# Replacements in an antibody Fv against flagellar protein FliT

The target was the bacterial flagellar protein FliT: MNNIDQLYTETKSMLSHIQNTPESDELLKQIEDFVATRSELIQEISLPLSEEERKQMKLILTWDQLIVKEMERLKQSIATELQQMKRKRVMHTTYLNPYNNITIDGTYYDKRK

The starting Fv, with its heavy and light chains each numbered sequentially, was: VH: QVQLQQSGPRLVRPSQTLSLTCAISGDSVSSNRAAWSWIRQSPSRGLEWLGRTYYLSEWQNEYAVSVKSRITVNPDTSRNQFTLQLNSVTPEDTALYYCARRYGRRPGTDIDYWGQGTLVTVSS VL: QSALTQPASVSGSPGQSITISCTGTSSDLLLFVGLTWYQQHPDKAPKVLLYYATKRLSGVSSRFSGSKSGNTASLTISGLQAEDQADYHCSSVTFLNQYVFGGGTKLTVL

Modelled complex:
Amino acid sequence: MNNIDQLYTETKSMLSHIQNTPESDELLKQIEDFVATRSELIQEISLPLSEEERKQMKLILTWDQLIVKEMERLKQSIATELQQMKRKRVMHTTYLNPYNNITIDGTYYDKRK
Amino acid sequence: QVQLQQSGPRLVRPSQTLSLTCAISGDSVSSNRAAWSWIRQSPSRGLEWLGRTYYLSEWQNEYAVSVKSRITVNPDTSRNQFTLQLNSVTPEDTALYYCARRYGRRPGTDIDYWGQGTLVTVSS
Amino acid sequence: QSALTQPASVSGSPGQSITISCTGTSSDLLLFVGLTWYQQHPDKAPKVLLYYATKRLSGVSSRFSGSKSGNTASLTISGLQAEDQADYHCSSVTFLNQYVFGGGTKLTVL
């Protein structure tokens, strides 16, 4: 199995795993580990790519874009949940230390002045 | 020690074909570890890879999308050289042309030997 | 042409550190794995400084270092010297077997 075949198999497997696994911090960690590992596989690819290898790489790239998009969505979902938890705690502590908030917001840059 | 020696005309008229030759010493044009490239440089576009030829079980060519319809790069094993043919030139093809060796087959491979450069002017 | 973008120029004084960026699109996985940095003095062909974005070619000063993050690779020159005044280019290979250069950065040592 050459490095493109391995990259093909692992990318397809990661996408399937994402589709069949509930959202969690552990899933996000697994996706991040995949992204790091794929860079090592890419370094071992022999160039130039054959016609068959280019066809495989087009599929790999498509799947990788979906994987990265899901990673970004999971990061945002987790950040929103953490922000909601911090709001609940801040409601009880705001009168003692009103500026002890940590804001985790990756969606928009609408900051109050 | 690898050396690349360029030759060819320095003035070409619009609509004609630009032809350059790169003679190789210290390596073989048919080396299975090398690709033989043409690169040009102009103030407006900087460095621009045009294409390459290399031997891997058979002769292969790859060309930059921007010139693919007009370019041919050919090896000549009997003279240990390779050539650039760029058809239908315009003044925008005026540039300093380099031949070069790209050594190795991994994504991080680089261009380690360059010819001396040929300034080609496309003008009436 | 615009697969890799560099600033047109940067400047610094002797002894300072400067950084030159090379930014690309995220649509090609090979683009940032095999990124090469070239130095080009006037009237000379380019020569390799770094390959694989961060690895120095044998004989290149440790004052040259590379890094990458996301869609950006960076060349840092520490202890800037007059002879560092040159053009700097990044390059890479795409999965369609294209070799691409950034637009180049002119470094001026003040």

All structures and binding effects described here were predicted by computation, and none was measured.

## Light V33G

The modeled complex suggested that light V33G loosened binding relative to the starting design. Neither Fv could be placed reliably on FliT, so no contact explained the cost of removing this CDR-L1 side chain. The starting design remained the current lead.

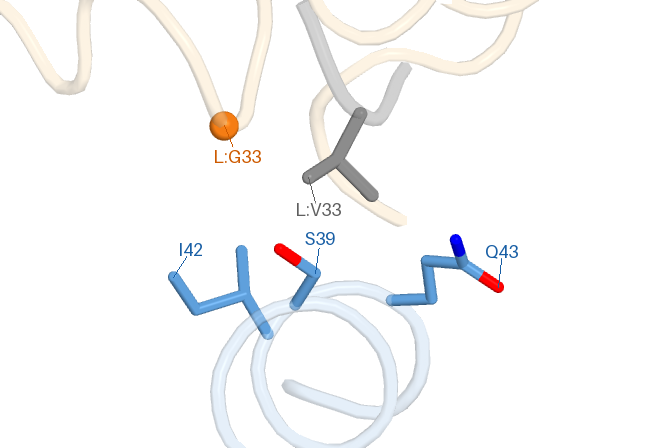
Light V33G, with the old side chain in gray, the new residue in orange and target Ser39, Ile42 and Gln43 in blue. These views use one predicted model apiece and draw its polar contacts as dashes; the text counts only contacts that most of the models share.

## Heavy P107G

When heavy P107G was introduced into the current lead, predicted binding weakened. Glycine in place of proline may have made CDR-H3 more flexible, but the binding geometry was uncertain before and after. Heavy Pro107 stayed.

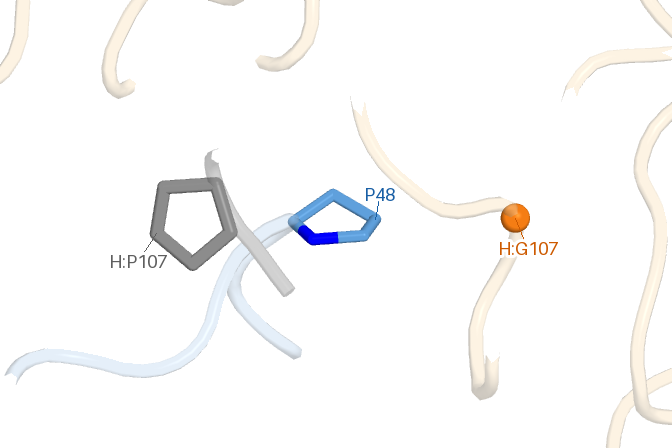
Heavy P107G near target Pro48, with the old binder laid onto the new pose.

## Heavy R105K and light F95G

The takeaway for heavy R105K with light F95G was that predicted binding deteriorated. The first replacement kept a positive charge in CDR-H3, while the second removed an aromatic ring from CDR-L3. Their effects could not be separated, and no dependable complex emerged to explain them. Both were dropped.

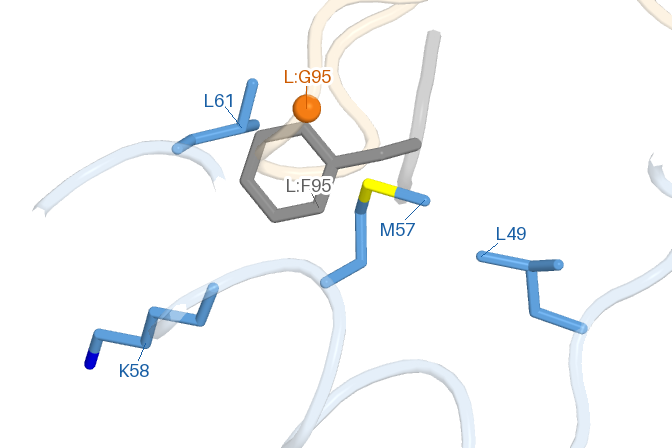
Light F95G with target Leu49, Met57, Lys58 and Leu61.

## Heavy R106G and light N97I

This mutant combined heavy R106G and light N97I. Relative to the current lead, its computed affinity was lower. CDR-H3 lost a charged side chain and CDR-L3 traded an amide for a hydrocarbon, but the placement on FliT was still too doubtful to interpret. Neither replacement was kept.

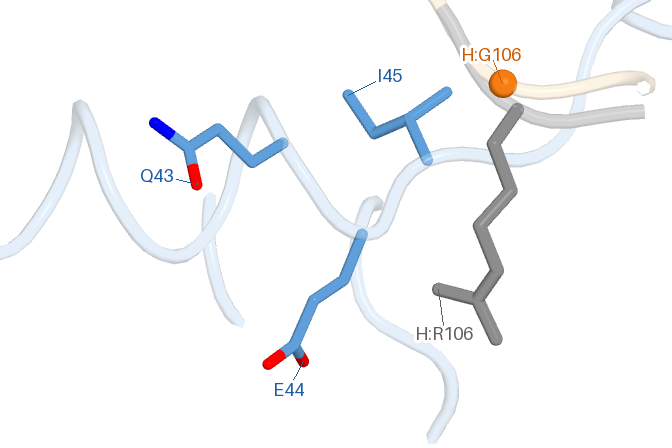
Heavy R106G with target Gln43, Glu44 and Ile45.

## Light L29P

Modeling suggested that light L29P loosened binding compared with the current lead. Proline restricts the backbone and has less hydrophobic reach than leucine, either of which might have hurt CDR-L1, though no trustworthy contacts were available. Light Leu29 was retained.

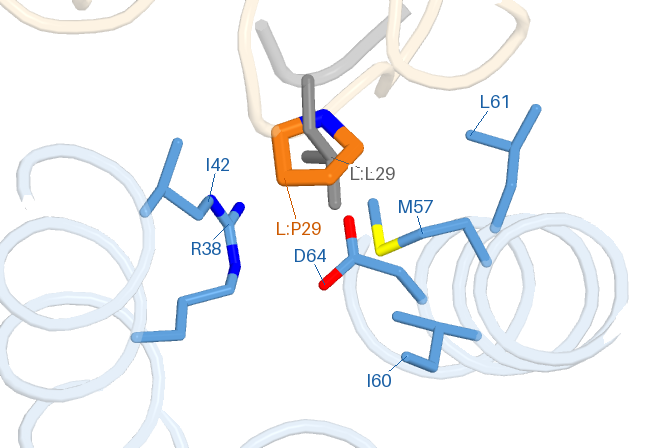
Light L29P with target Arg38, Ile42, Met57, Ile60, Leu61 and Asp64.

## Heavy T109N and light F95I

When heavy T109N and light F95I were introduced, predicted binding improved greatly, and the Fv took up a well-defined position on FliT. Light Ile95 rested against target Met57 and Lys58, while heavy Asn109 in CDR-H3 made no consistent contact.

A branched aliphatic side chain may have suited the methionine and the hydrocarbon stem of the lysine better than a broad ring did. The asparagine could also have helped indirectly, so the credit belonged to the pair. This mutant became the current lead.

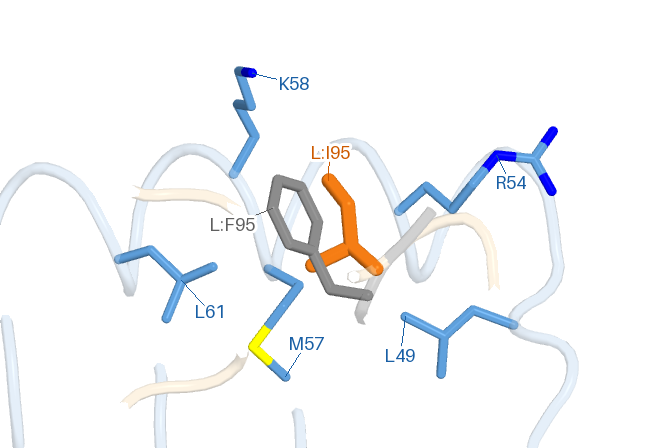
Light F95I with target Leu49, Arg54, Met57, Lys58 and Leu61.

## Heavy R52E and light G34L

For heavy R52E with light G34L, the result was better predicted binding than in the current lead. Light Gly34 had made no lasting contact, whereas leucine lay against target Ile42 and Gln43. Heavy position 52, in CDR-H2, had no regular target partner with either charge, and heavy Arg106 lost its contact with target Glu44.

Added nonpolar packing from CDR-L1 was a plausible explanation, although an effect of the charge reversal could not be excluded. Both replacements were carried forward.

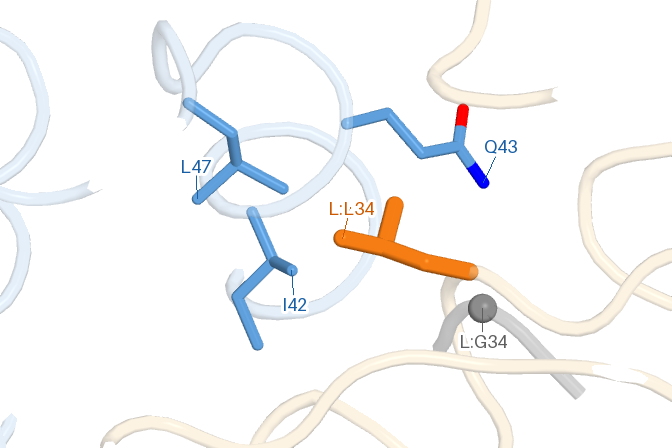
Light G34L with target Ile42, Gln43 and Leu47.

## Light V33T and light I95L

Light V33T was paired with light I95L. Relative to the current lead, expected affinity fell sharply. Light Val33 had covered target Ser39, Ile42 and Gln43, but threonine no longer reached Gln43, and neither did light Leu34. Light Leu29 left target Met57 and Ile60 and met Arg38.

Light Leu95 kept the isoleucine's contacts with target Met57, Lys58 and Leu61 and added Arg54, while light Lys55 gained a hydrogen bond to target Gln43. These gains apparently did not offset the disturbed CDR-L1 packing, though either replacement could have been responsible. The mutant was set aside.

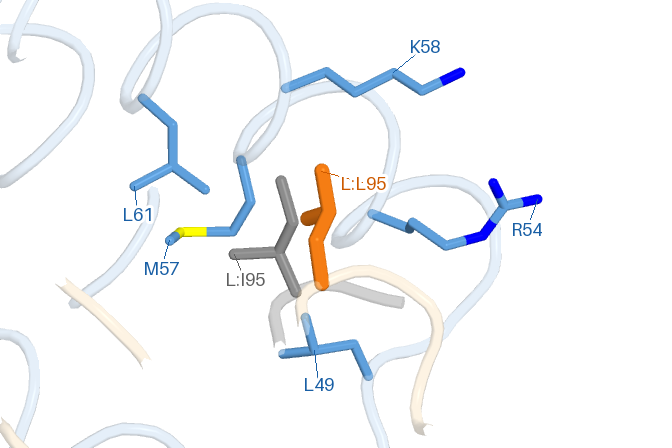
Light I95L with target Leu49, Arg54, Met57, Lys58 and Leu61.

## Heavy P107L

The modeled complex suggested that heavy P107L left binding about the same as in the current lead. Proline had only grazed target Gln43, while leucine settled against target Leu47. The new hydrophobic contact brought no clear benefit, and proline was kept.

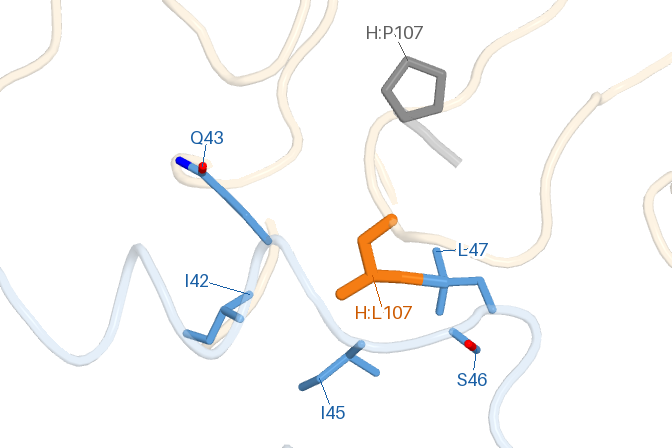
Heavy P107L with target Ile42, Gln43, Ile45, Ser46 and Leu47, the old binder laid onto the new pose.

## Light L29V and light V33G

When light L29V and V33G entered the current lead, predicted binding weakened greatly. Light Leu29 had spanned target Ile42, Met57, Ile60, Leu61 and Asp64, and the shorter valine held none of them. Light Gly33 only skimmed target Ile42 and Gln43, where valine had packed.

The Fv shifted, and target Gln43 lost its contact with light Leu34 while gaining a hydrogen bond from light Lys55. Trimming both side chains probably removed much of the loop's hydrophobic anchor. Neither change was retained.

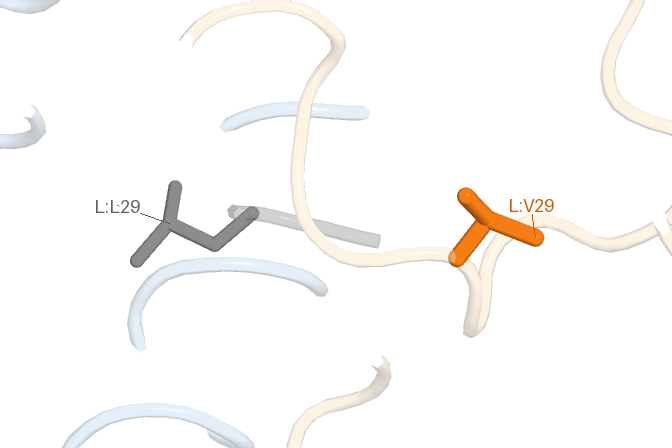
Light L29V, with the old binder laid onto the new pose and no target residue close enough to be drawn.

## Light V33S

The takeaway for light V33S was a large deterioration in predicted binding. Serine kept the valine's contact with target Ile42 but lost Ser39 and Gln43, and light Leu29 came away from target Met57 and Ile60. Because this replacement was made alone, it suggested that valine's nonpolar bulk both covered the target helix and helped seat the rest of CDR-L1. The current lead was unchanged.

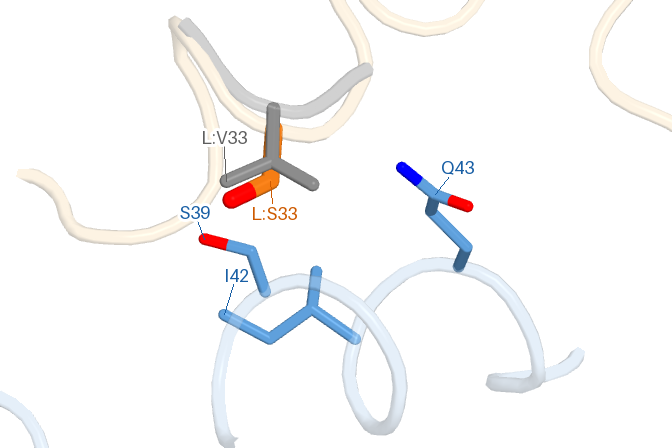
Light V33S with target Ser39, Ile42 and Gln43.

## Light D28Y and light L29T

This mutant carried light D28Y and L29T. Its computed affinity was far below that of the current lead. Light Tyr28, like the aspartate, merely brushed target Leu61, while light Thr29 lost the leucine's whole contact patch. Light Leu30 gained contacts with target Leu61 and Asp64, evidently without compensating. As with valine, a shorter side chain at light position 29 seemed unable to reach the surface, although the tyrosine may have contributed to the loss. The pair was dropped.

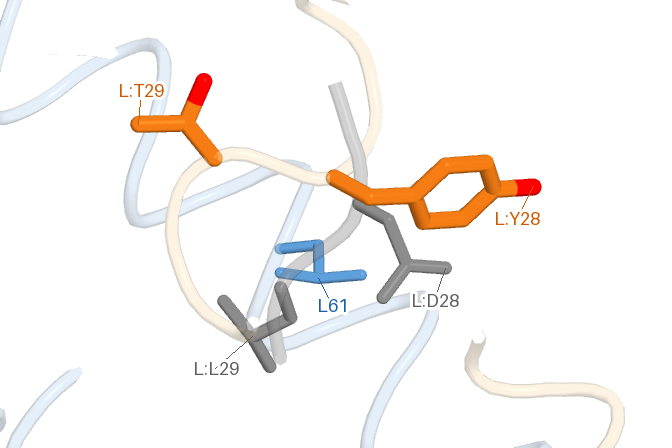
Light L29T and D28Y near target Leu61, with the old binder laid onto the new pose.

## Heavy Y54F and light L30G

Modeling suggested that heavy Y54F with light L30G greatly loosened binding. In the current lead, heavy Tyr54 in CDR-H2 lay against target Pro48, and light Leu30 lightly touched target Ile42, Leu47 and Met57. The mutant could no longer be positioned reliably. Glycine may have unsettled CDR-L1, or the tyrosine hydroxyl may have mattered, but the two possibilities were not separated. Neither replacement was kept.

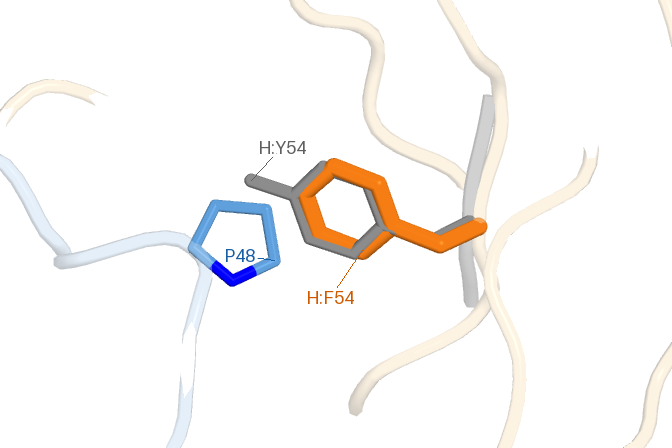
Heavy Y54F near target Pro48, with the mutant laid onto the earlier design's pose.

## Heavy N109V and light V33R

When heavy N109V and light V33R were introduced, predicted binding was much weaker, and the model lost its well-defined arrangement. Heavy Asn109 had made only glancing contact with target Leu47, whereas light Val33 had sat against target Ser39, Ile42 and Gln43. A long, charged arginine plausibly fitted that spot poorly, though the heavy replacement could have shared the blame. The current lead stood.

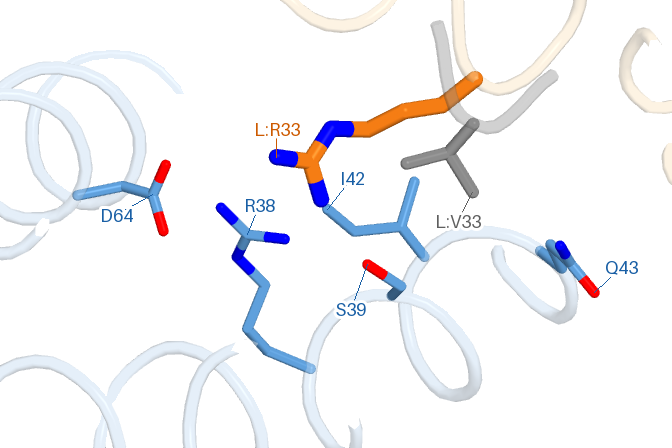
Light V33R with target Arg38, Ser39, Ile42, Gln43 and Asp64.

## Heavy L56R

For heavy L56R, the result was improved predicted binding. Leucine at this CDR-H2 position had made no persistent contact, while arginine just reached target Leu47 and Pro48. A long, polar side chain may have suited the rim of the interface, but such faint contacts did not fully explain the gain. The replacement was carried forward.

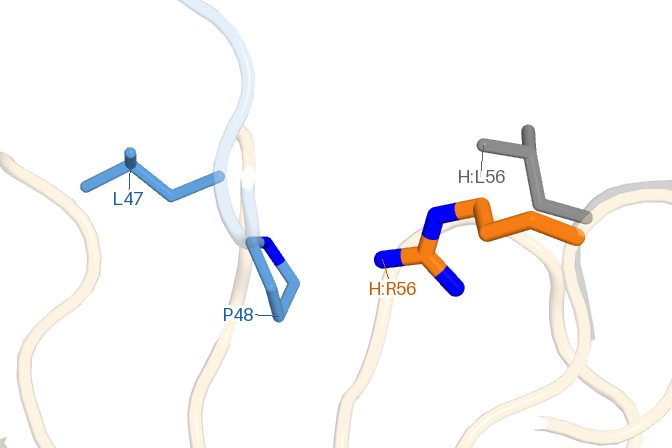
Heavy L56R with target Leu47 and Pro48.

## Heavy R52E, L56R and T109N with light G34L and F95I

The best design overall carried these five replacements and was predicted to bind far better than the start: VH: QVQLQQSGPRLVRPSQTLSLTCAISGDSVSSNRAAWSWIRQSPSRGLEWLGETYYRSEWQNEYAVSVKSRITVNPDTSRNQFTLQLNSVTPEDTALYYCARRYGRRPGNDIDYWGQGTLVTVSS VL: QSALTQPASVSGSPGQSITISCTGTSSDLLLFVLLTWYQQHPDKAPKVLLYYATKRLSGVSSRFSGSKSGNTASLTISGLQAEDQADYHCSSVTILNQYVFGGGTKLTVL

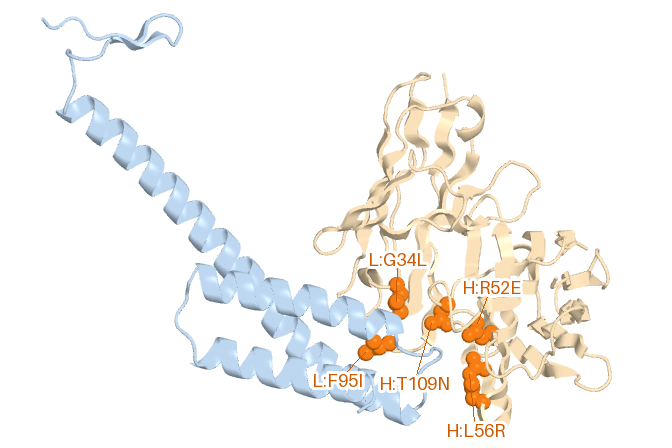
The whole final complex, with FliT in pale blue, the Fv in pale orange and side chains that differ from the start as orange spheres.

Its interface was modeled with confidence, and the light chain covered the helical part of the site. Light Leu29 met target Arg38, Met57, Ile60, Leu61 and Asp64, beside light Ile95 on target Met57, Lys58 and Leu61. Light Leu30, Val33 and Leu34 gathered around target Ile42, and light Tyr52 hydrogen-bonded to the backbone of target Gln43.

Along the target's loop, heavy Asn109 lay against Leu47 and heavy Tyr54 against Pro48, while light Asn97 contacted Pro48 and Leu49 and hydrogen-bonded to the Leu49 backbone. Heavy Glu62, in the framework, formed a salt bridge with target Arg54.

## What the predictions favored

The predictions favored aliphatic side chains against the FliT helices: leucine at light 29, valine at light 33, leucine at light 34 and isoleucine at light 95. The evidence was most direct for Val33, while Leu34 and Ile95 each arrived with a partner replacement. Around this core, the preferred design had tyrosines at heavy 54 and light 52, asparagines at light 97 and heavy 109, an acid at heavy 62 and arginine at heavy 56. Of these, only the arginine was tested alone.

The changes to avoid, by these predictions, were those that shortened light Leu29 or put glycine, a polar residue or a positive charge in place of light Val33. Every mutant that introduced glycine into a binding loop also fared worse. Extra hydrophobic contact at heavy 107 made little difference, so nonpolar bulk appeared most useful where it fitted the patch around target Ile42, Met57 and Leu61.